Q: The target is the S-adenosyl-l-methionine hydroxide adenosyltransferase C-terminal domain-containing protein, from Bacteria, and the binder is a nanobody. Residues are numbered straight along each chain as shown.
Target: MHWSSVREAHGAVAGTVLHVDRFGNLVTSIRAEAFESFGAVSVRLAGRALPFVGTYGDLTPGQAGALVGGSGRLEIAVREGSAAARLRARRGTPVVVSRSSPVRRVRRRP
Starting nanobody: EVQLVESGGGLVQAGGSLRLSCVASGITLSTLLSAWYRQPPGNERDWVATIHGTDTYEADSVKGRFTVSRDNAKNTLYLQMNSLEPEDTATYYCWDFLEDIWGQGTLVTVSS

In silico complex, binder last:
């Protein structure tokens, strides 16, 4: 049996980089549908934490981040750069999307 | 408790070999995706090798020298390291997709 990365087991979904596109972006095996129910997410590529953003414009120049690309999959990009080169990543590199725990703000006041 | 426990590290001379083991307890290692990482002293944790089903992938720096494998009956992930170089000195960690968890690490020191 081959497990899919679509499951919400333990609040996470995992996959690998499928290929590097012509812009140097990492296209992953993780489809947006696999984590759309998570709300806020945290993304790690090979253990490195990356911000999840709505568009490339949300990144500052040189910043790496994760987003849903035109392929409908999680992609990892560097604004004005190559994610593959910057992050030393390629086909087979593991990627994980987890539910983000909000910063705990337990403010109890009578 | 869910744990991954790495072992097999130690001091070895350049050109030598080691086999690292990662035994899982409290979970069954996934047959989908498991990996080895390493953290050289004073550096970031780097990806080393991935096993995905029957496919393996290795970082360029270890390709041809390191081999990842998994024995599902023993719930164990292995890393066979050959032709070791001083640059391979690091704490080696295993990782499993299902829990997105890490072991405590095992230190490999390669002397020249």
């Amino acid at each position: 049996m081959h497990w899919s990365s679509v499951r919400e087991a333990h609040g996470a979904v995992a996959g690998t980089v499928l290929h590097v596109d012509r812009f140097g972006n990492l296209v992953t095996s993780i489809r947006a549908e696999a984590f759309e129910s998570f709300g806020a997410v945290s993304v790690r590529l090979a253990g490195r934490a990356l911000p999840f953003v709505g568009t490339y414009g949300d990144l500052t120049p040189g910043q790496a981040g994760a987003l849903v690309g035109g392929s409908g999959r999680l992609e990892i990009a560097v604004r004005e750069g190559s994610a593959a080169a910057r992050l030393r990543a390629r086909r087979g590199t593991p990627v994980v999307v987890s539910r983000s725990s909000p910063v705990r703000r337990v403010r109890r006041r009578p | 408790e869910v744990q991954l426990v790495e072992s097999g590290g130690g001091l070895v001379q350049a050109g030598g070999s080691l086999r690292l083991s990662c035994v899982a307890s409290g979970i069954t290692l996934s047959t989908l995706l498991s990996a080895w990482y390493r953290q050289p002293p004073g550096n970031e944790r780097d990806w080393v090798a991935t096993i995905h089903g029957t496919d393996t992938y290795e970082a360029d720096s270890v390709k041809g020298r390191f081999t990842v494998s998994r024995d599902n009956a023993k719930n164990t992930l292995y890393l066979q390291m050959n032709s070791l170089e001083p640059e391979d000195t690091a704490t080696y960690y295993c990782w499993d997709f299902l829990e997105d968890i890490w072991g405590q690490g095992t230190l490999v020191t390669v002397s020249s």
No binding was measured here; the structures and the effects discussed all come from a structure prediction model. First candidate: is this binder improved by Ala35Val/Asp96Tyr/Leu98Glu, with position 35 in CDR1 and the other two in CDR3?

A: It appears so; predicted binding improves, and the candidate becomes the best design so far. In the model, Ala35 only grazes the target's Pro94, while Val35 sits firmly against it. Leu98 rests on the target's His10; Glu98 instead hydrogen-bonds to His10 through its own backbone. Neither Asp96 nor Tyr96 has a steady contact. The whole pose shifts, with salt bridges from the binder's Glu44 and Asp46 lost and a contact from Phe97 to the target's Arg7 gained. The larger Val35 may fill space better, but the three mutations can't be credited separately.

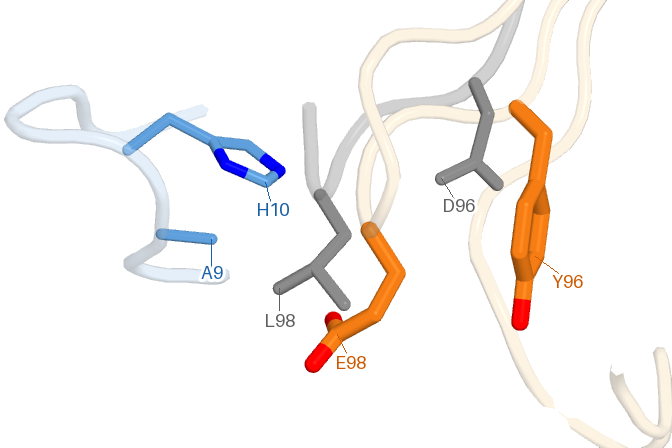
Close-up of Leu98Glu and Asp96Tyr, old side chains gray and new ones orange, with the target's Ala9 and His10 in blue. These views use one predicted model apiece and draw its polar contacts as dashes; the description keeps to bonds found in a majority of the models.

Q: Take that design and change CDR2 with His52Arg. Does binding rise?

A: No, it is predicted to fall, so the best design so far stays as it was. His52 lies against the target's Ser4 and Ser5, whereas Arg52 makes only slight contact with Ser5. A likely reason is that a long, charged side chain finds no opposite charge on these two serines.

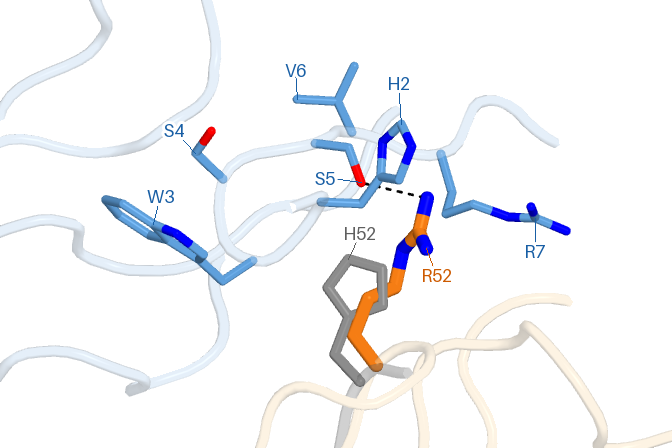
Close-up of His52Arg, with the target's Ser4, Ser5 and Arg7 among the residues drawn.

Q: In a hypothetical where the best design so far acquires Tyr57Trp in CDR2 and Phe97Lys in CDR3, which direction would binding move?

A: Downward, most likely, and by a large margin; the candidate is set aside. Before the change, Tyr57 sits on the target's Arg91 and Gly92, and Phe97 covers a patch running from Arg7 through Ala9 and Ala12 to Ala14. With both mutations the model finds no placement it can trust, so the new contacts are unknown. Lysine's charge probably suits that largely nonpolar patch poorly, though the pair doesn't show how much harm Trp57 does.

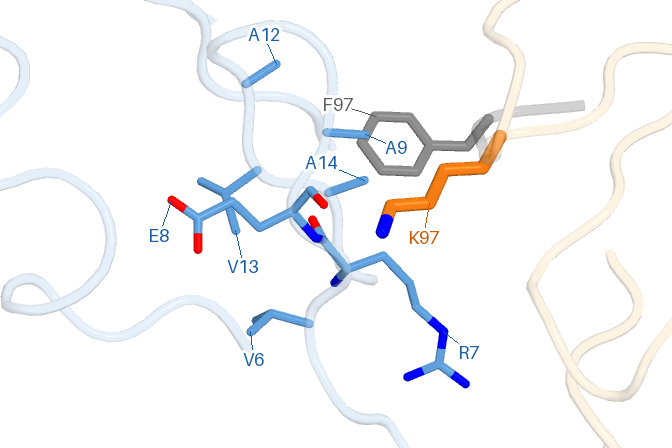
Close-up of Phe97Lys, the variant laid onto the earlier design's pose, with the target's Arg7, Ala9, Ala12 and Val13 among the residues drawn.

Q: Back to position 52 in CDR2. Does His52Leu strengthen how the binder holds onto the target?

A: Yes, it is predicted to strengthen binding, and Leu52 is carried forward. It keeps the contacts His52 had with the target's Ser4 and Ser5. Elsewhere, the binder's Asp46 regains a salt bridge with the target's Arg88, while Lys63 loses its packing on Arg90. A nonpolar side chain may simply be easier to bury here than histidine.

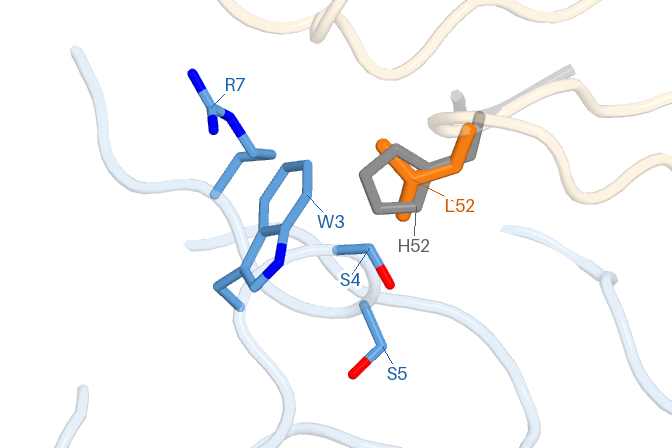
Close-up of His52Leu, with the target's Trp3, Ser4, Ser5 and Arg7 drawn.

Q: Is the binder improved by Ser34Gly/Val35Ala/Glu98Leu, two mutations in CDR1 and one in CDR3?

A: It appears not; predicted binding worsens greatly, and the best design so far is kept. Glu98 now packs on the target's Arg7 and forms a salt bridge with it; Leu98 moves to Ala9 and His10 instead. Val35 rests on Pro94, which Ala35 scarcely reaches. Position 34 has no steady contact either way. The pose shifts, and Leu52 and Trp95 gain contacts that evidently don't compensate. Losing the negative charge beside Arg7 is a plausible cause, but the mutations came together.

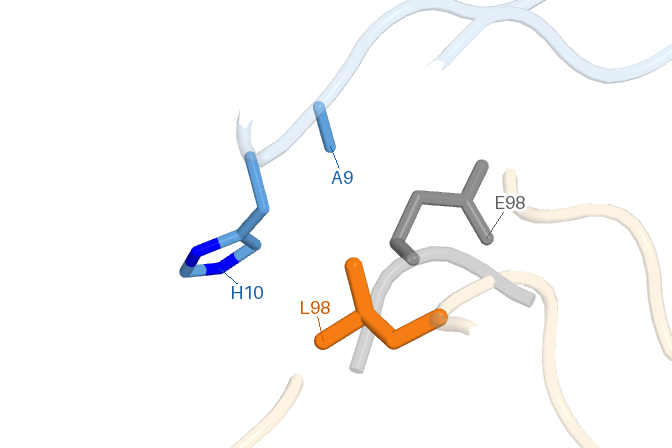
Close-up of Glu98Leu, the old binder laid onto the new pose, with the target's Ala9 and His10 drawn.

Q: Does binding rise after Thr31Val/Leu33Ile in CDR1 together with Tyr57Leu in CDR2?

A: No, it is predicted to fall a long way, and this candidate is dropped. Beforehand, Thr31 packs on the target's Trp3, Leu33 lightly touches residues from Arg7 to Thr16, and Tyr57 covers Arg91 and Gly92. Afterwards there is no dependable pose to read. The loss of Tyr57's aromatic ring may matter, but nothing here separates it from the other two changes.

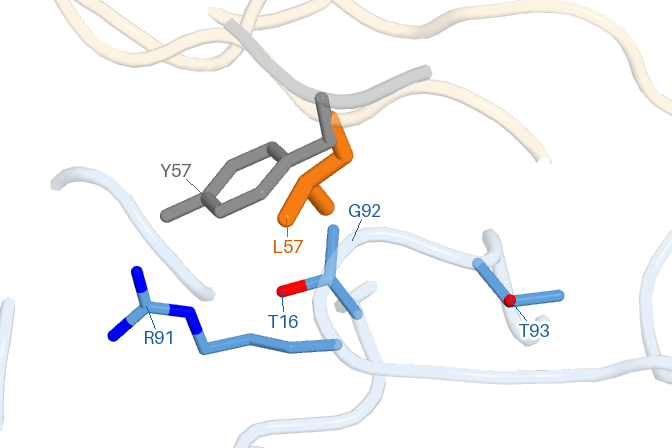
Close-up of Tyr57Leu, the variant laid onto the earlier design's pose, with the target's Thr16, Arg91, Gly92 and Thr93 drawn.

Q: Suppose the best design so far acquires Tyr57Gln alone. Which way would binding move?

A: Downward, most likely, and far. Tyr57 lies on the target's Arg91 and Gly92, but the model can't settle on a reliable position for the Gln57 version. Here a single mutation bears the blame. Glutamine is polar and has no ring, so it probably can't replace tyrosine's broad face against Arg91. Tyr57 stays.

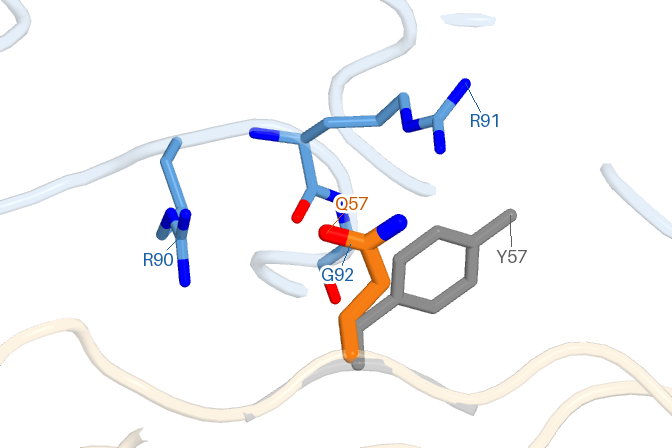
Close-up of Tyr57Gln, the variant laid onto the earlier design's pose, with the target's Arg90, Arg91 and Gly92 drawn.

Q: Does Leu32Gly/Leu52Ile, one mutation in CDR1 and one in CDR2, strengthen the hold on the target?

A: Yes, predicted binding gets much stronger, and both mutations are carried forward. Leu32 has no steady contact; Gly32 lightly touches the target's Arg7. Leu52 packs on Ser4 and Ser5, while Ile52 packs on Ser5 and Arg7. The neighbouring Leu33 also gains a contact with Gly15. Removing the bulk at 32 may let the loop sit better, but the two mutations aren't separated.

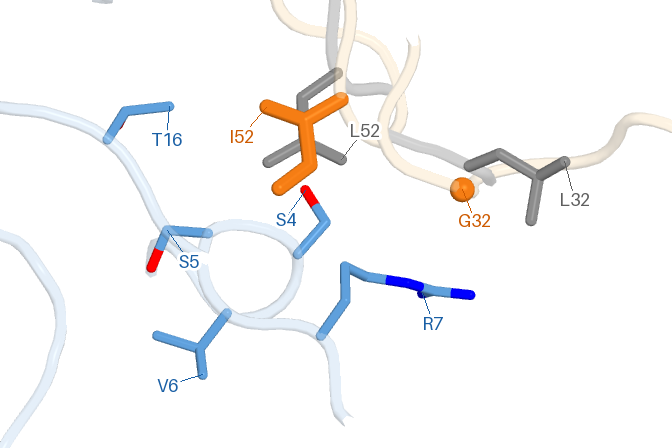
Close-up of Leu52Ile and Leu32Gly, with the target's Ser4, Ser5, Arg7 and Thr16 among the residues drawn.

Q: Is this new best design improved by Val35Ala in CDR1 and Glu98Leu in CDR3?

A: It appears not; binding is predicted to worsen, so Val35 and Glu98 stay. Glu98 packs on the target's Arg7 and Ala9 and forms a salt bridge with Arg7. Leu98 has only faint contact with Ala9, His10 and Ala12, and Ala35 again barely meets Pro94. The pose shifts, and Phe97 loses its contacts with Arg7 and Ala12. Giving up the charge pairing with Arg7 probably hurts, though the smaller side chain at 35 could share the blame.

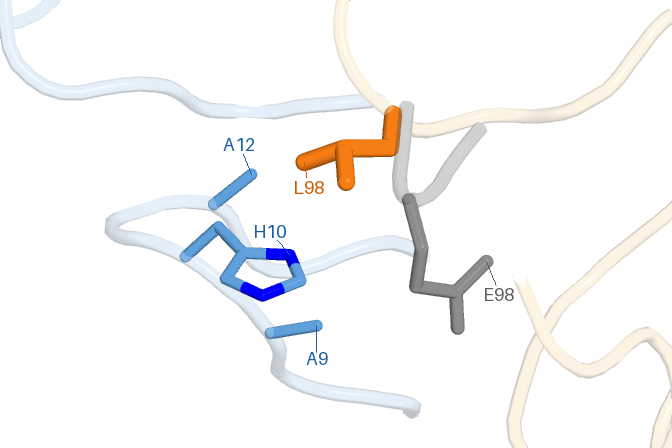
Close-up of Glu98Leu, the old binder laid onto the new pose, with the target's Ala9, His10 and Ala12 drawn.

Q: Two small trims in CDR2: does binding rise after Ile52Val/Ala59Gly?

A: No, it is predicted to stay flat, and the best design so far is unchanged. Ile52 packs on the target's Ser5 and Arg7, and the shorter Val52 only brushes them. Position 59 lightly touches Arg90 with either residue. The weaker contact at 52 would suggest a loss, so the contacts don't explain why none is predicted.

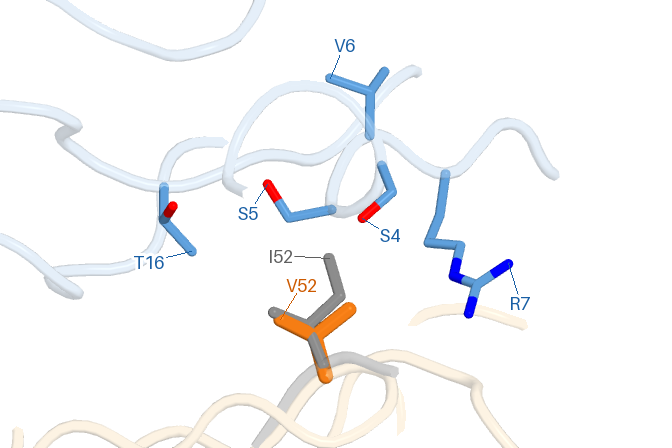
Close-up of Ile52Val, with the target's Ser4, Ser5, Arg7 and Thr16 among the residues drawn.

Q: In a hypothetical where the best design so far acquires Gly32Lys in CDR1 and Ile52Leu in CDR2, which direction would binding move?

A: Downward, most likely, so neither is kept. Leu52 holds the same target residues as Ile52, Ser5 and Arg7, and Lys32 touches Arg7 as lightly as Gly32 did. What visibly changes is next door, where Leu33 loses its contact with the target's Gly15. The longer side chain at 32 may disturb that part of the loop, but the pair leaves this uncertain.

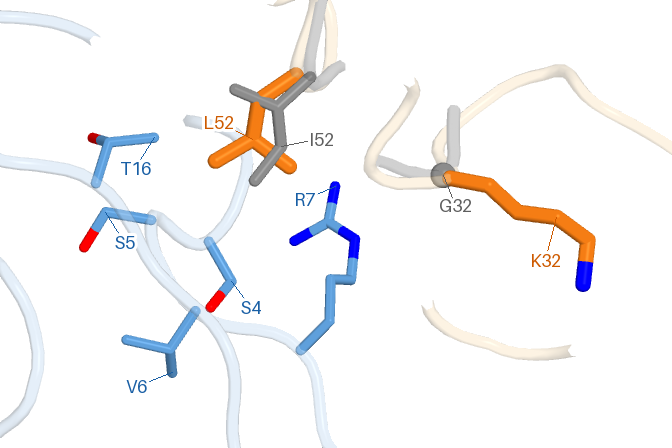
Close-up of Ile52Leu and Gly32Lys, with the target's Ser4, Ser5, Arg7 and Thr16 among the residues drawn.

Q: The target's Arg7 is positive. Does Gly32Asp, placing a negative charge nearby in CDR1, strengthen binding?

A: No, predicted binding gets much weaker, and Gly32 remains. Asp32 does what its charge suggests: it packs on Arg7 and forms a salt bridge, where Gly32 made only slight contact. Yet Glu98 loses its packing on Arg7 and Ala9. The new acid may be competing with Glu98 for the same arginine. A gained salt bridge is no guarantee of a better interface.

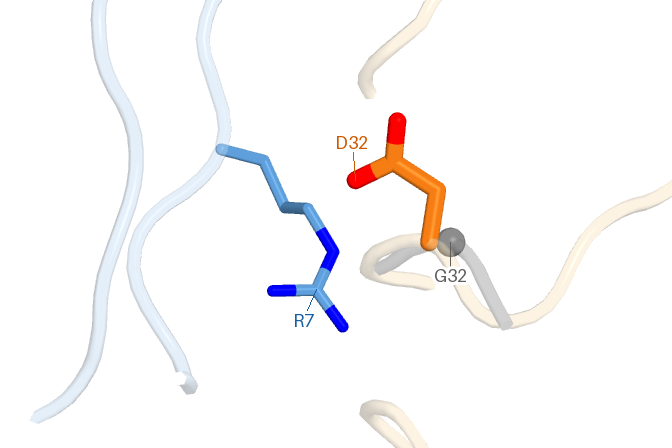
Close-up of Gly32Asp, with the target's Arg7 drawn.

Q: And a nonpolar side chain there: is the binder improved by Gly32Ile?

A: It appears not; binding is predicted to worsen greatly. Ile32 touches the target's Arg7 no more than Gly32 did. Around it, Phe97 loses Ala9 and Glu98 loses its packing on Arg7. Ile52 gains Trp3 and Asp100 gains a salt bridge with Arg44, without rescuing the candidate. Extra bulk at 32 probably disturbs its neighbours, so glycine is kept.

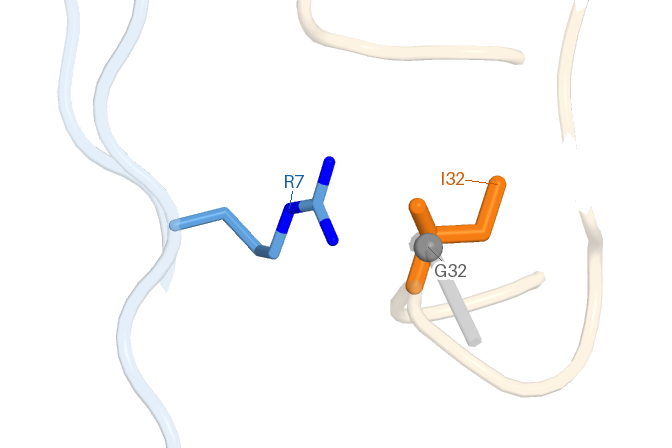
Close-up of Gly32Ile, with the target's Arg7 drawn.

Q: Does binding rise after Asp55Asn/Tyr57Gln, both in CDR2?

A: No, it is predicted to fall sharply, and the best design so far stands. Asp55 hydrogen-bonds to the target's His2, while Asn55 only grazes Met1 and His2. Tyr57 packs on Arg91 and Gly92; Gln57 keeps Gly92 but swaps Arg91 for Trp3. Leu33 also loses Ala14 and Gly15. Gln57 alone was already predicted to be very harmful, so its missing ring is a likely cause, and the effect of Asn55 remains unknown.

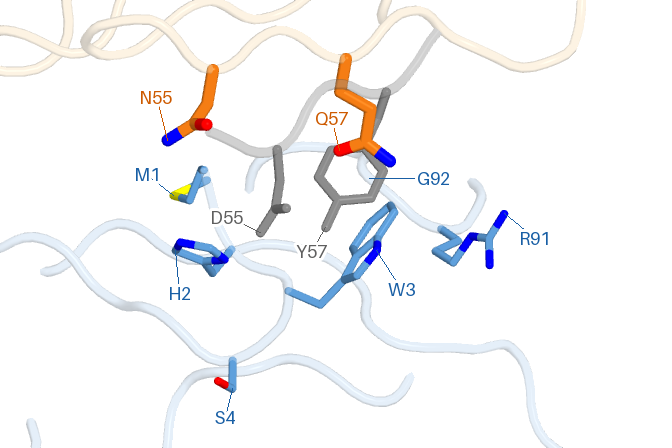
Close-up of Tyr57Gln and Asp55Asn, with the target's Met1, His2, Trp3, Arg91 and Gly92 among the residues drawn.

Q: Suppose Ile52His/Gly53Lys goes into CDR2. Where would binding move?

A: Downward, most likely, and by a wide margin, so both are rejected. His52 still packs on the target's Ser5 and Arg7. Gly53 lightly touches Ser4, and Lys53 has no steady contact. The losses lie elsewhere: Leu33 leaves Ala14 and Gly15, and Glu98 leaves Ala9. Another positive charge near an arginine-rich surface may be unwelcome, but the pair can't show which mutation does the damage.

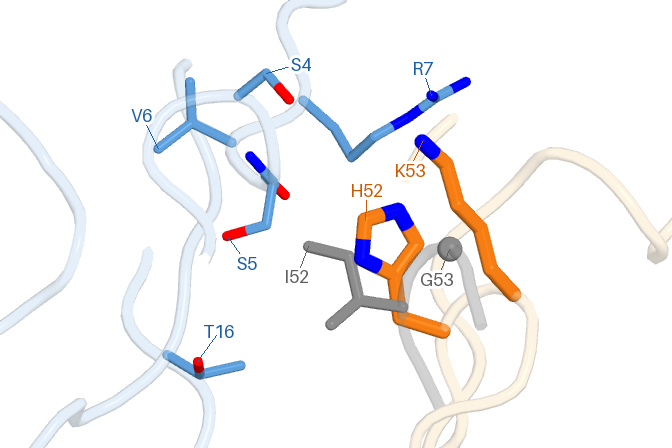
Close-up of Ile52His and Gly53Lys, with the target's Ser4, Ser5, Arg7 and Thr16 among the residues drawn.

Q: Does Tyr57Phe, which removes only the hydroxyl from that CDR2 side chain, strengthen the hold?

A: No, predicted binding stays roughly where it was, and Tyr57 is retained. Phe57 packs on the same target residues, Arg91 and Gly92. This suggests the aromatic ring does the work and the hydroxyl adds little, in keeping with the large loss predicted for glutamine.

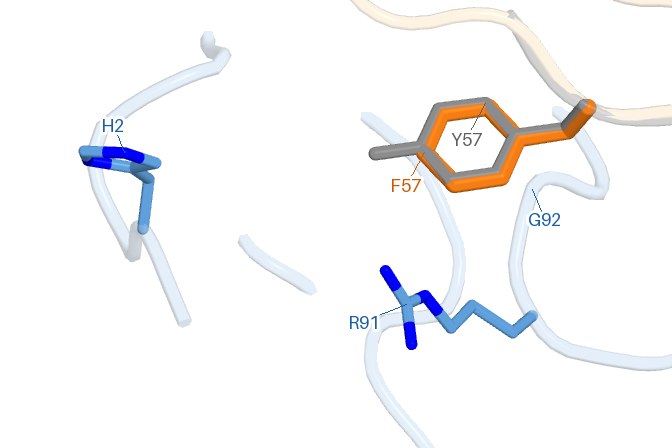
Close-up of Tyr57Phe, with the target's His2, Arg91 and Gly92 drawn.

Q: Is the binder improved by Gly32Asp in CDR1, Gly53His in CDR2 and Phe97Lys in CDR3?

A: It appears not; predicted binding is far worse, and nothing is carried forward. Gly32 and Gly53 make only slight contacts, with the target's Arg7 and Ser4. Phe97 is much more deeply engaged, covering residues from Arg7 to Ala14 plus Val96. The model offers no trustworthy pose for the mutant. Asp32 is already predicted to be harmful alone, and a charged Lys97 probably fits the nonpolar patch badly, but their shares can't be divided.

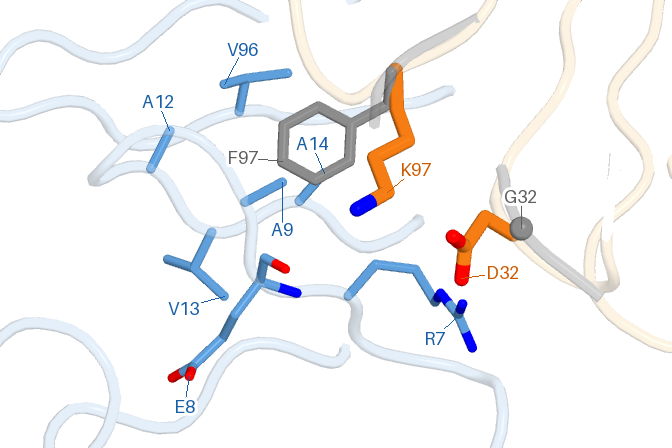
Close-up of Phe97Lys and Gly32Asp, the variant laid onto the earlier design's pose, with the target's Arg7, Ala9, Val13 and Val96 among the residues drawn.

Q: Does binding rise after Gly32Leu in CDR1, Glu58Tyr in CDR2 and Glu98Leu in CDR3?

A: No, it is predicted to fall far, and the best design so far is unchanged. Leu32 has no steady contact. Glu58 hydrogen-bonds to the target's Arg90 through its backbone, but Tyr58 merely touches that residue. Leu98 brushes Glu8, in place of Glu98's packing on Arg7 and Ala9 and its salt bridge with Arg7. The pose shifts, and Ile52 leaves Ser5. The lost charge pairing is a reasonable suspect, not an isolated cause.

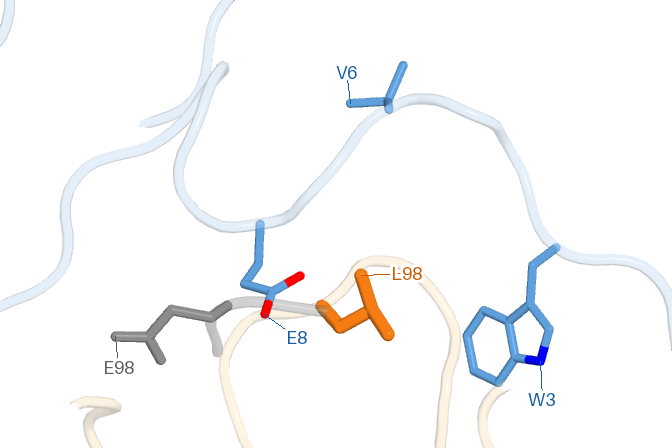
Close-up of Glu98Leu, the old binder laid onto the new pose, with the target's Trp3, Val6 and Glu8 drawn.

Q: What if the best design so far acquires Phe97Met, a nonpolar swap in CDR3? Which direction would binding move?

A: Downward, most likely, and by a large margin, so Phe97 stays. It packs on the target's Arg7, Glu8, Ala9, Ala12, Val13, Ala14 and Val96, while the Met97 version has no pose the model can stand behind. Methionine is nonpolar but lacks a ring, which suggests that greasiness alone isn't enough here.

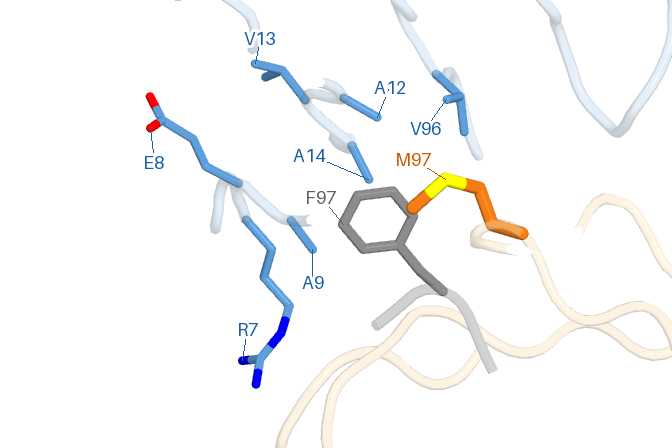
Close-up of Phe97Met, with the target's Arg7, Ala9, Ala12, Val13 and Val96 among the residues drawn.

Q: Which design comes out best overall?

A: The one that took up Leu32Gly/Leu52Ile. Relative to the start it carries Leu32Gly, Ala35Val, His52Ile, Asp96Tyr and Leu98Glu, and it is predicted to bind far better.
Best design: EVQLVESGGGLVQAGGSLRLSCVASGITLSTGLSVWYRQPPGNERDWVATIIGTDTYEADSVKGRFTVSRDNAKNTLYLQMNSLEPEDTATYYCWYFEEDIWGQGTLVTVSS

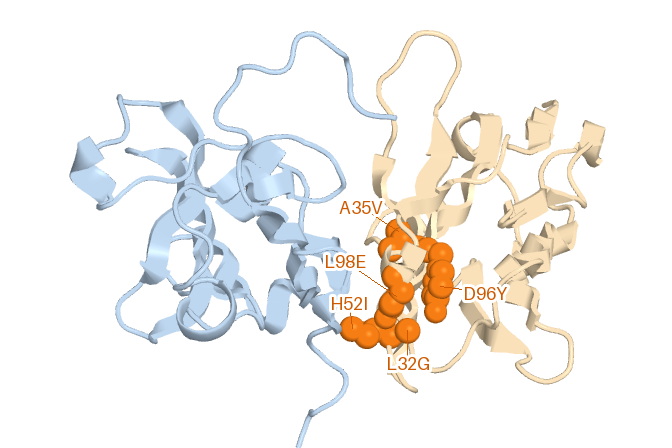
The whole complex, target pale blue and binder pale orange, with the side chains that differ from the start as orange spheres.

Q: So what does this target want from a binder?

A: The predictions favor an aromatic anchor at each side of the site. Position 97 wants phenylalanine over the Ala9 to Ala14 patch: methionine alone is predicted to be very costly, and lysine appears only in candidates that fail badly. Position 57 wants a ring against Arg91 and Gly92. Tyrosine and phenylalanine serve equally, glutamine does not, and leucine and tryptophan were seen only alongside other mutations.

Position 98 seems to want glutamate, to pair with Arg7. Every return to leucine is predicted to hurt, but always with other changes. The same doubt covers valine at 35, which meets Pro94 better than alanine does.

Position 32 wants glycine. Aspartate and isoleucine each fail badly alone, and leucine and lysine fare poorly in combinations. Position 52 favors a nonpolar side chain: leucine beats histidine, arginine is worse, and isoleucine sits in the best design, with valine apparently as good. Asp55, through its side chain, and Glu58, through its backbone, make hydrogen bonds that look worth keeping, though neither was tested alone.

What to avoid is bulk at 32, positive charge at 52 or 97, and the loss of the ring at 57 or 97. Nor should a new salt bridge be trusted by itself: Asp32 gains one with Arg7 and is still predicted to bind far worse.